# Substitutions in a minibinder against a Rosaceae glutathione transferase

The target is a glutathione transferase from Rosaceae, possibly a single domain of it.

Target sequence: MAQVTLLGFWPSSFVYKVIWALKLKGLDYEYVEEDVLYNKSGRLLKYNPVHKKNPLLPKDPHERALALFWTKFGEDKIPALCGFFITEGEQQVKATKEEHEQLRILEEQGLGDKKFFGGDEIGMADLAFRSLAWWLPVMSEIAGVKVIEAESFPRLHAWTQRFKEFPTIKETLPDRSALLTYFKD

Starting binder sequence: GPKVVIAAQLPMPPRGYGPTPPPPVEVEIDLEEMSKEEAIEAFEEAIERLEEMIERLEKMNKKRPSNMLKRQIRGAKMIKREAKKHLKKAKQ

Backbone model:
Amino acid sequence: MAQVTLLGFWPSSFVYKVIWALKLKGLDYEYVEEDVLYNKSGRLLKYNPVHKKNPLLPKDPHERALALFWTKFGEDKIPALCGFFITEGEQQVKATKEEHEQLRILEEQGLGDKKFFGGDEIGMADLAFRSLAWWLPVMSEIAGVKVIEAESFPRLHAWTQRFKEFPTIKETLPDRSALLTYFKD
Amino acid sequence: GPKVVIAAQLPMPPRGYGPTPPPPVEVEIDLEEMSKEEAIEAFEEAIERLEEMIERLEKMNKKRPSNMLKRQIRGAKMIKREAKKHLKKAKQ
């Protein structure tokens, strides 16, 4: 009698965004894994009505607007932040530079002195930046490109540790070795 | 619960690959809050976006075959199959 049926593919970070949102809200779900090799055996506008009651957003109108802004920013920008992975040579240098420029904005304006992007507690905006904590480091290792170094991005680096060690996140993170194998293709 | 979430967003194409990745398919369908017609339209739209994603991934894999793309294509096709089952139920 699950409240939600999730149809997904395990290497997708979005699958985990949904799982983590459901777990943080205390909702039961059924996950249908579609990668048989992983051995794991479901308006637009209509999408919004469920999220209007999402406890992962602040109640204060100004704080809520900021959380939604950074959520949108993350969803729009995170794919571009992975440009270093699909490029080489001079294009990779350019992609890495552009990535660092966006990370500086996140470090100084998005996160700032906050524990999480949503403030004192993990929220929807943090889930939007999930790739910085797990998927991006895997891609960085394979490509040999430095991304979030503690010396350059101390606040973001600390956040990546807090995010992945948060109990709900930690218990459901995909196996790092499996992700490495998947991305080394 | 009568909610179905479709999550077909793949993180990245293989290294050294030039084409623009397909757009994600991220859809939530709430059968309790939607009318029968609204749910049908939502499933049909999701399936159409999955078909577009599969087509683009297949073109990428034809140009430069990879095991990663083959798994992505298989995953998207299986998600589409499950979405079609839910569409059929919604039409009943």
């Amino acid at each position: 009698m699950a409240q939600v049926t999730l149809l997904g593919f395990w290497p997708s970070s979005f699958v985990y965004k949904v799982i983590w949102a459901l777990k943080l809200k205390g909702l039961d779900y059924e996950y249908v894994e579609e990668d048989v090799l992983y051995n794991k055996s479901g308006r637009l506008l209509k999408y919004n009505p469920v999220h209007k009651k999402n406890p992962l957003l602040p109640k204060d109108p100004h704080e809520r607007a900021l959380a939604l802004f950074w959520t949108k920013f993350g969803e729009d920008k995170i794919p571009a932040l992975c440009g270093f992975f699909i490029t080489e040579g001079e294009q990779q240098v350019k992609a890495t530079k552009e990535e660092h420029e966006q990370l500086r904005i996140l470090e100084e304006q998005g996160l700032g002195d906050k524990k999480f992007f949503g403030g004192d507690e993990i929220g929807m905006a943090d889930l939007a930046f999930r790739s910085l904590a797990w998927w991006l480091p895997v891609m960085s290792e394979i490509a040999g490109v430095k991304v979030i170094e503690a010396e350059s991005f101390p606040r973001l680096h600390a956040w990546t540790q807090r995010f992945k060690e948060f109990p709900t996140i930690k218990e459901t993170l995909p196996d790092r070795s499996a992700l490495l194998t998947y991305f080394k293709d | 619960g009568p909610k179905v979430v479709i999550a077909a967003q793949l993180p990245m194409p293989p290294r050294g690959y030039g084409p623009t990745p397909p757009p994600p398919v991220e859809v939530e369908i709430d059968l309790e809050e939607m009318s029968k017609e609204e749910a049908i339209e939502a499933f049909e739209e999701a399936i159409e976006r999955l078909e577009e994603m599969i087509e683009r991934l297949e073109k990428m894999n034809k140009k430069r075959p990879s095991n990663m793309l083959k798994r992505q294509i298989r995953g998207a096709k299986m998600i589409k199959r499950e979405a079609k089952k839910h569409l059929k139920k919604a039409k009943q």

All structures and outcomes below are computational predictions, untested by experiment.

## P to A at position 11 and R to S at position 74

The first mutant combines P to A at position 11 with R to S at position 74, and scores level with the starting design. That design remains the reference, meaning the best so far and the parent of the next mutant. In a binder loop, A11 touches target Y182 where proline touched target P11 and F183. Position 74, in the second helix, only grazes target V36 with either side chain.

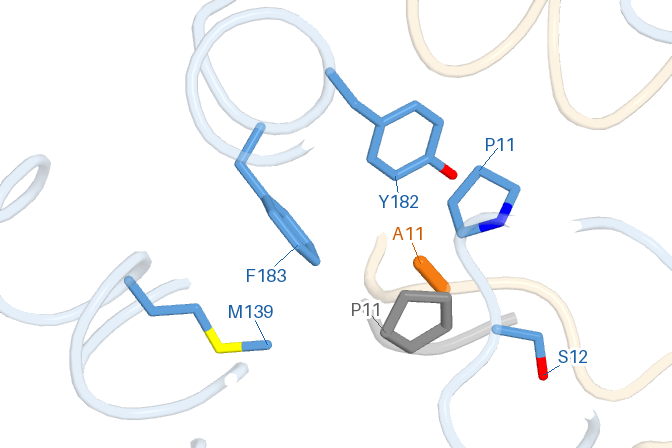
P to A at position 11 near target P11, Y182 and F183, with the old side chain gray, the new one orange and target residues blue. Dashes in these pictures mark polar contacts in a single prediction; the text goes by what most predictions agree on, which may be fewer bonds.

## V to K at position 4

With V to K at position 4, the mutant scores far below the reference. Binder V4, in the first strand, rests against target L7, whereas the lysine mutant cannot be placed reliably. A charge may be hard to accommodate beside that leucine, given how the strand lies in this design.

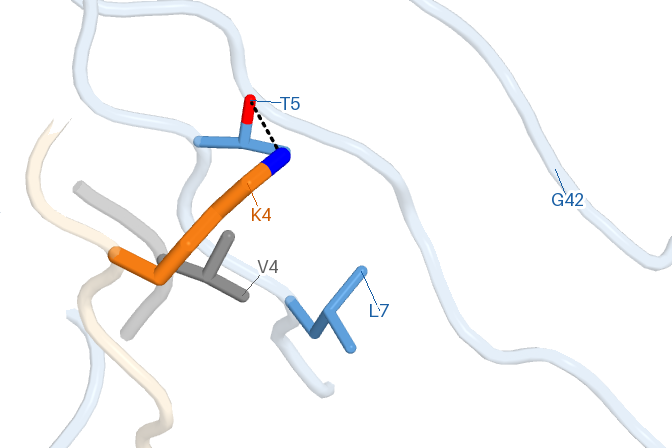
V to K at position 4, with target T5 and L7.

## I to A at position 6 and S to D at position 66

Pairing I to A at position 6 with S to D at position 66 is predicted to diminish binding greatly. Binder I6 only brushes target L7 and F14, as loop residue S66 does target D185, yet the mutant has no dependable binding mode. Such light contacts do not explain the loss, and either substitution could be responsible.

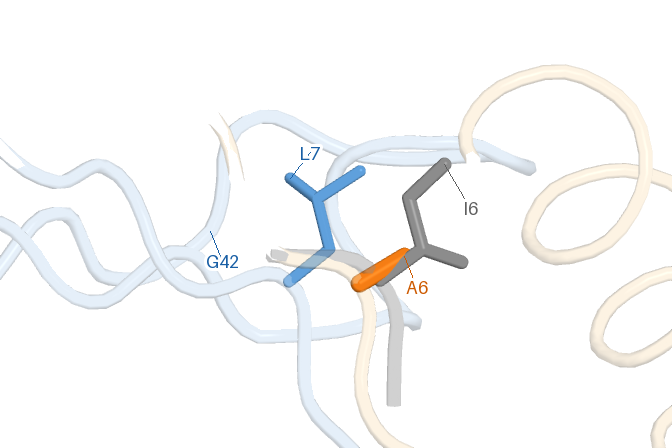
I to A at position 6, with target L7 and G42.

## G to L at position 1 and R to D at position 71

The mutant carrying G to L at position 1 and R to D at position 71 is far inferior by the score. Binder G1 hardly meets the target's N-terminus, while R71, in the second helix, forms a salt bridge with target D35 and leans on L37. Aspartate could repel D35, but the mutant's placement is uncertain and the substitutions are not separated.

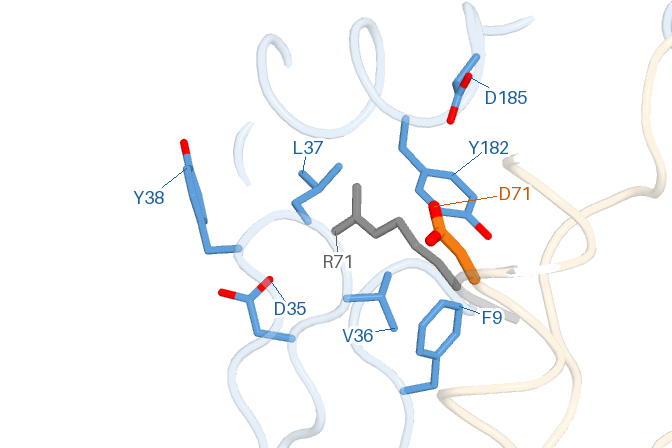
R to D at position 71, with target D35, L37 and Y182.

## L to N at position 10 and R to Q at position 71

The mutant carrying L to N at position 10 and R to Q at position 71 is superior by the score and becomes the reference. Binder loop position 10 has no stable contact before or after. Q71 gives up the salt bridge to target D35 and lies against target Y182, while binder M78 trades target V36 for E33. Neutral glutamine may suit the aromatic neighbour, although this pair alone cannot assign the credit.

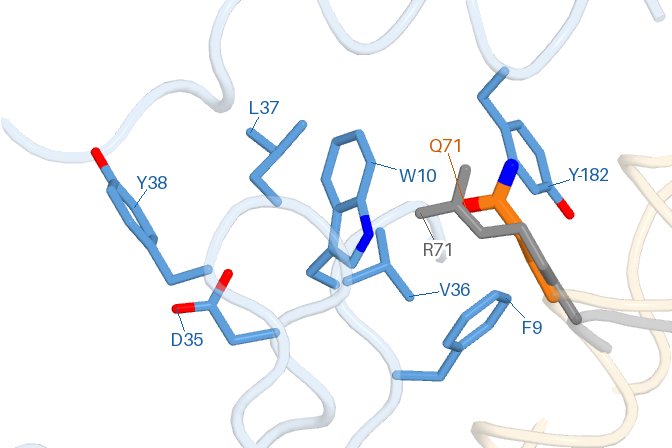
R to Q at position 71, with target D35, L37 and Y182.

## Q to L at position 9

Substituting Q to L at position 9 is predicted to boost binding, and the change is carried forward. Binder Q9 hydrogen-bonds to target S12 and the backbone of F14, whereas leucine sits against target F9, a natural partner for a nonpolar side chain. Binder V4 also takes up backbone hydrogen bonds with target Q3 and T5, as binder K3 and V5 release T5. The first strand thus appears to slide by one residue, and this new register may contribute to the gain.

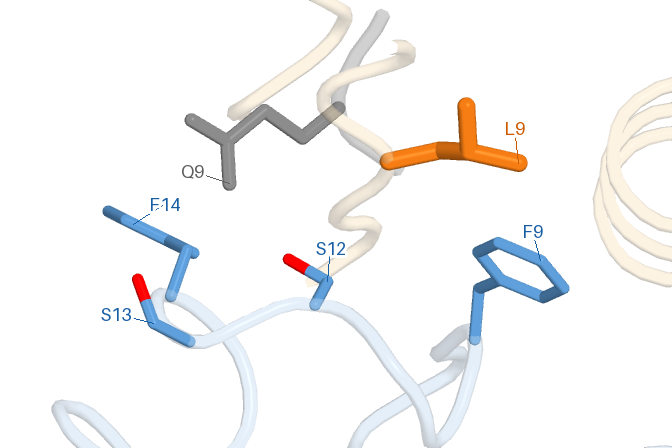
Q to L at position 9, with target F9, S12 and F14.

## M to K at position 78

The modelled interface deteriorates with M to K at position 78. From the binder's second helix, methionine lies across target V32, E33 and E34, but lysine reaches only E34. Despite the nearby acids, a positive charge seems a poor exchange for that broader packing, and M78 stays.

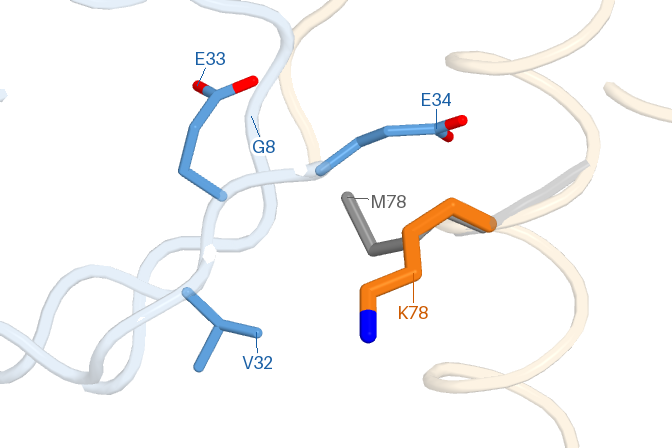
M to K at position 78, with target V32, E33 and E34.

## A to K at position 8 and R to Q at position 15

Together, A to K at position 8 and R to Q at position 15 score far below the reference. Binder A8 pairs with the backbone of target L7 and nestles against F14. In the following binder loop, R15 contacts target F85 and A143 and hydrogen-bonds to the F85 backbone. Lysine may crowd the strand, or glutamine may lack the reach of arginine, but the mutant yields no trustworthy complex to inspect.

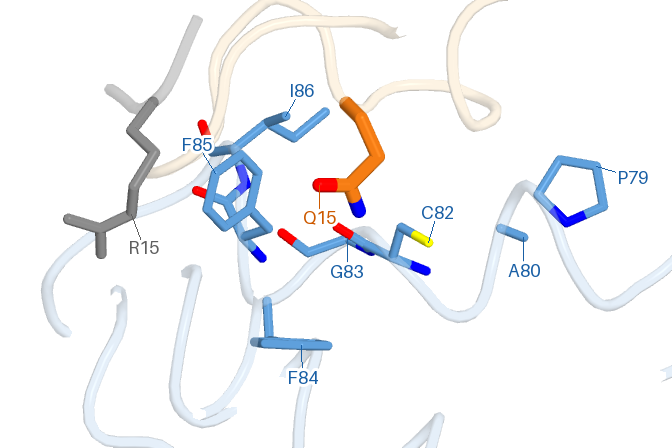
R to Q at position 15, superimposed on the earlier design's pose, with target C82, F85 and I86.

## V to L at position 5

V to L at position 5 is inferior by the score and is dropped. Binder V5 touches target L7, while leucine contacts target V4 and L6 and forms backbone hydrogen bonds with T5 and L7. Binder V4 loses its own pairing, so the strand seems to slip back to its starting register, which may outweigh the leucine's added contacts.

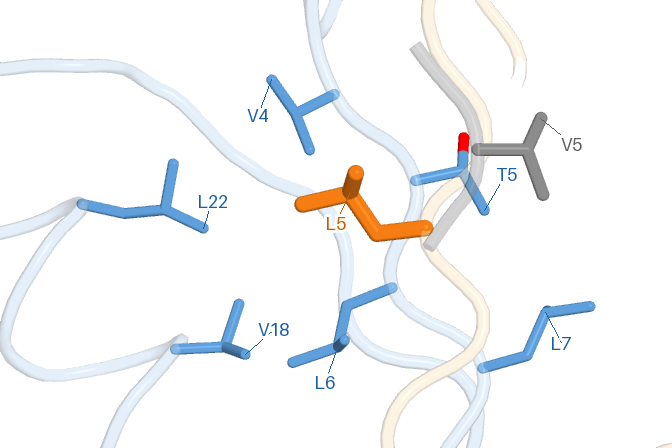
V to L at position 5, with target V4, T5, L6 and L7.

## R to H at position 15

Binding is predicted to diminish sharply with R to H at position 15. The contacts of binder R15 with target F85 and A143 give way to a complex too uncertain to interpret. Histidine is shorter, stiffer and mostly uncharged, so it probably cannot hold the loop as arginine does.

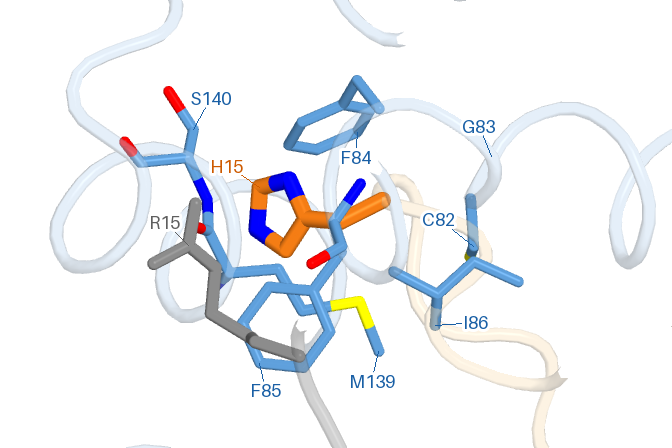
R to H at position 15, superimposed on the earlier design's pose, with target F85, I86 and M139.

## N to Q at position 10

N to Q at position 10 leaves the score essentially unchanged, and the reference keeps asparagine. Binder N10 only skims target S12, whereas Q10 hydrogen-bonds to it through the backbone and rests on target F14. Binder M12 meanwhile loses target F85, so gains and losses within the loop may cancel.

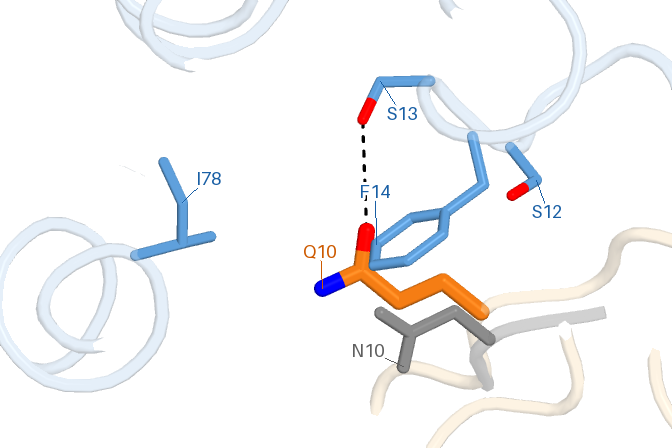
N to Q at position 10, with target S12 and F14.

## A to D at position 7

The mutant with A to D at position 7 scores below the reference. Binder A7 has little contact with target L7, while aspartate pairs with its backbone and meets target F14. Binder K3 and V5 regain their hydrogen bonds to target T5, again suggesting the starting register. That shift and a carboxylate beside a nonpolar ring are both plausible costs.

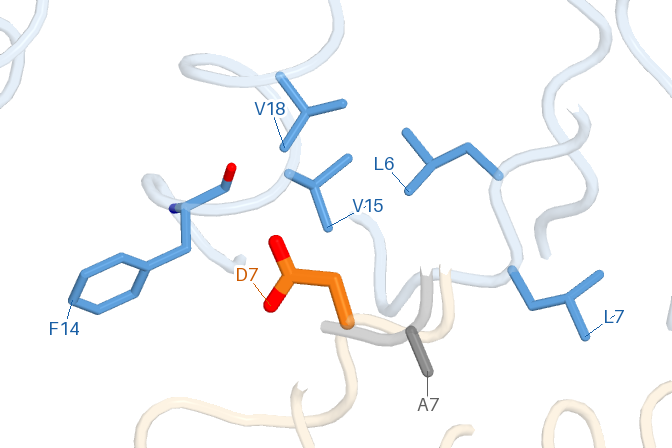
A to D at position 7, with target L7, F14 and V15.

## Q to R at position 71

The reversion Q to R at position 71 is inferior by the score, so glutamine stays. Binder Q71 lies against target F9 and Y182. Arginine keeps Y182 and recovers target L37 and the D35 salt bridge, but leaves F9. This isolates a benefit of glutamine in the current design, and suggests that packing among the aromatic rings is worth more here than the charge pair.

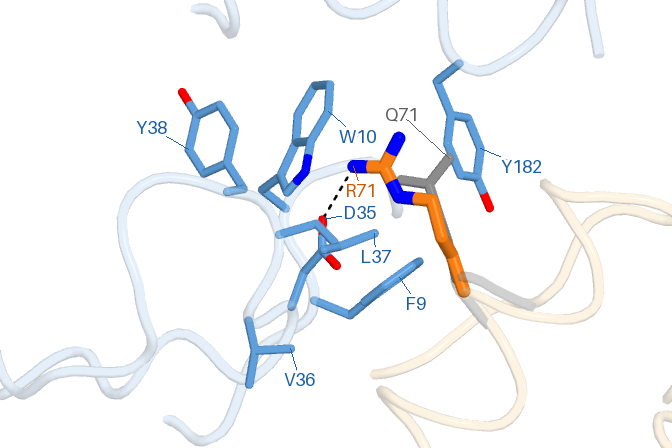
Q to R at position 71, with target F9, D35, L37 and Y182.

## P to T at position 2 and E to T at position 26

With P to T at position 2 and E to T at position 26, the modelled interface deteriorates. Binder P2 rests on target T5, whereas T2 merely brushes target Q3. Position 26, in the binder's second strand, touches target F14 either way. The lost proline contact may matter, but so may the lost charge.

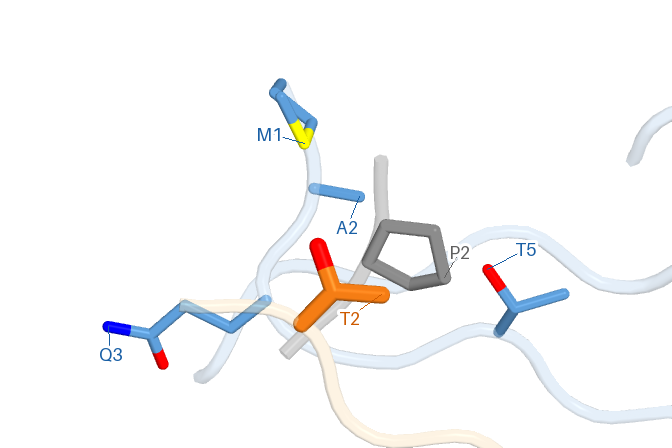
P to T at position 2, with target Q3 and T5.

## G to A at position 75

With G to A at position 75, the modelled interface improves, and this mutant becomes the reference. Binder G75 scarcely reaches target F9, while alanine's methyl group settles against the ring. It probably fills a small gap, and may also steady the second helix, since alanine favors helices more than glycine does. Elsewhere, binder R15 gains target I142 and binder M12 loses target M139.

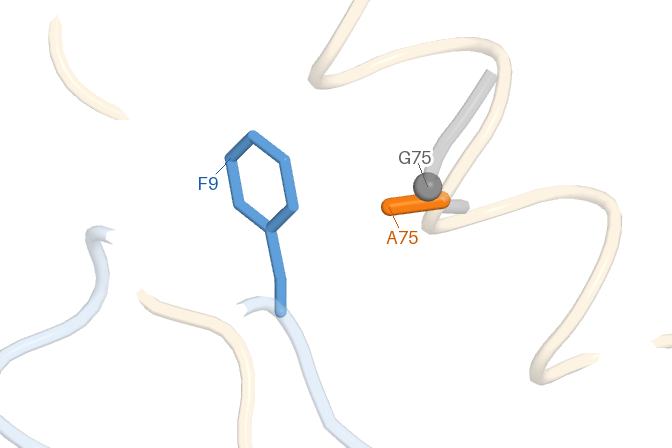
G to A at position 75, with target F9.

## R to F at position 15

R to F at position 15 scores far below the reference. Binder R15 now lies against target F85, I142 and A143, and phenylalanine retains F85 and A143. Further away, binder Q71 and Q72 both lose target F9. The modest local change hardly explains so large a drop, but, as with histidine, a ring seems unable to replace arginine's long, charged side chain.

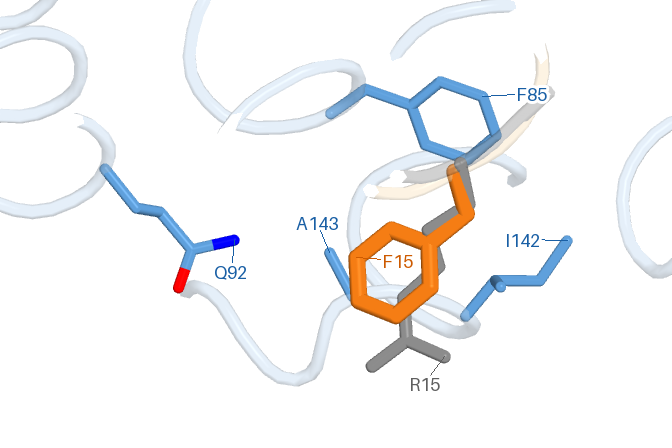
R to F at position 15, with target F85, I142 and A143.

## V to K at position 4 and L to I at position 9

Combining V to K at position 4 with L to I at position 9 scores on a par with the reference, which is retained. Binder K4 preserves valine's backbone pairing with target Q3 and T5 and its contact with target V4, and binder I9 still meets target F9. The same lysine was very costly in the starting design, where position 4 faced target L7. The shifted register may explain the tolerance, though compensation by isoleucine cannot be excluded.

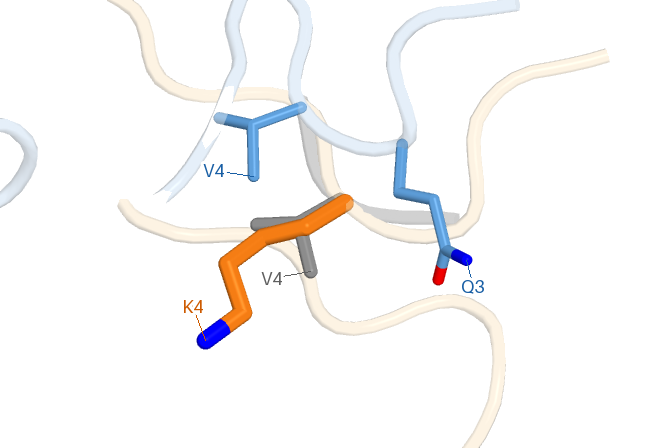
V to K at position 4, with target Q3 and V4.

## P to F at position 21 and A to V at position 75

P to F at position 21, together with A to V at position 75, is predicted to diminish binding severely. Binder loop position 21 loses its faint contact with target I86. V75 keeps target F9 and adds E34, but binder A8 loses target V15, and binder N10 loses target S12 and F14. Branched valine may be too bulky for the space alanine fills, although the loop substitution could also be responsible.

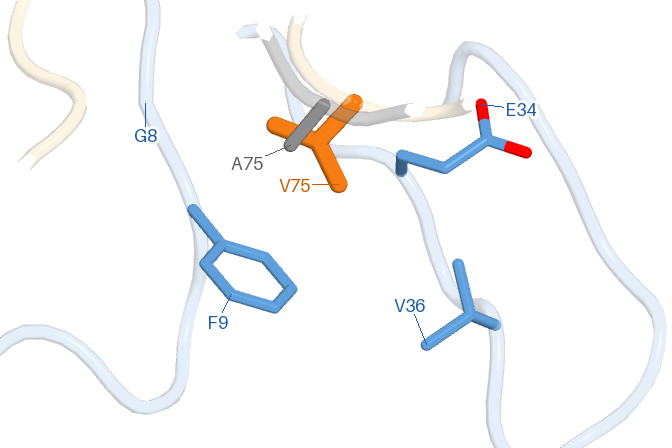
A to V at position 75, with target F9 and E34.

## The final design and what the target favors

The best design overall scores far above the start. It carries Q to L at position 9, L to N at position 10, R to Q at position 71 and G to A at position 75.

Final binder sequence: GPKVVIAALNPMPPRGYGPTPPPPVEVEIDLEEMSKEEAIEAFEEAIERLEEMIERLEKMNKKRPSNMLKQQIRAAKMIKREAKKHLKKAKQ

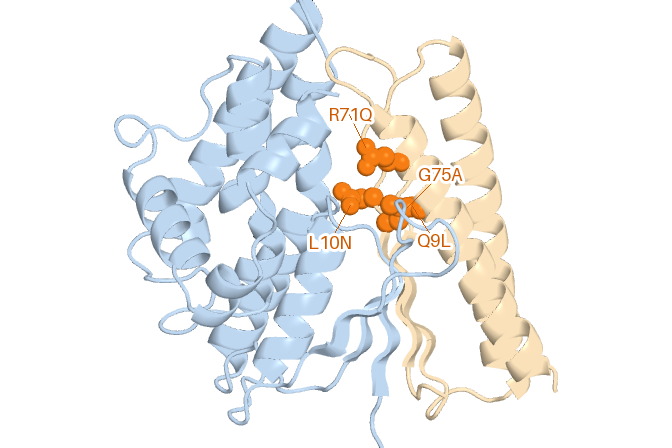
The final complex, with the target pale blue, the binder pale orange and side chains that differ from the start as orange spheres.

The predictions favor a binder strand whose V4, I6 and A8 pair with the backbone of target Q3, T5 and L7, with small or aliphatic side chains along positions 5 to 8. Leucine at position 5 and aspartate at position 7 appear to disturb this register, and lysine at position 4 is tolerated only in the later design that has it.

Around target F9, the predictions favor close, uncharged packing: leucine or perhaps isoleucine at binder position 9, glutamine at 71, which also reaches target Y182, and alanine at 75. They prefer methionine at binder position 78, across target V32 to E34, and strongly prefer arginine at 15, against target F85, I142 and A143.

They disfavor rings at binder position 15 and positive charge at 71 or 78, even with target acids nearby. Alanine at 6, lysine at 8, glutamine at 15, aspartate at 71 and valine at 75 also warrant caution, though each appears only alongside another substitution.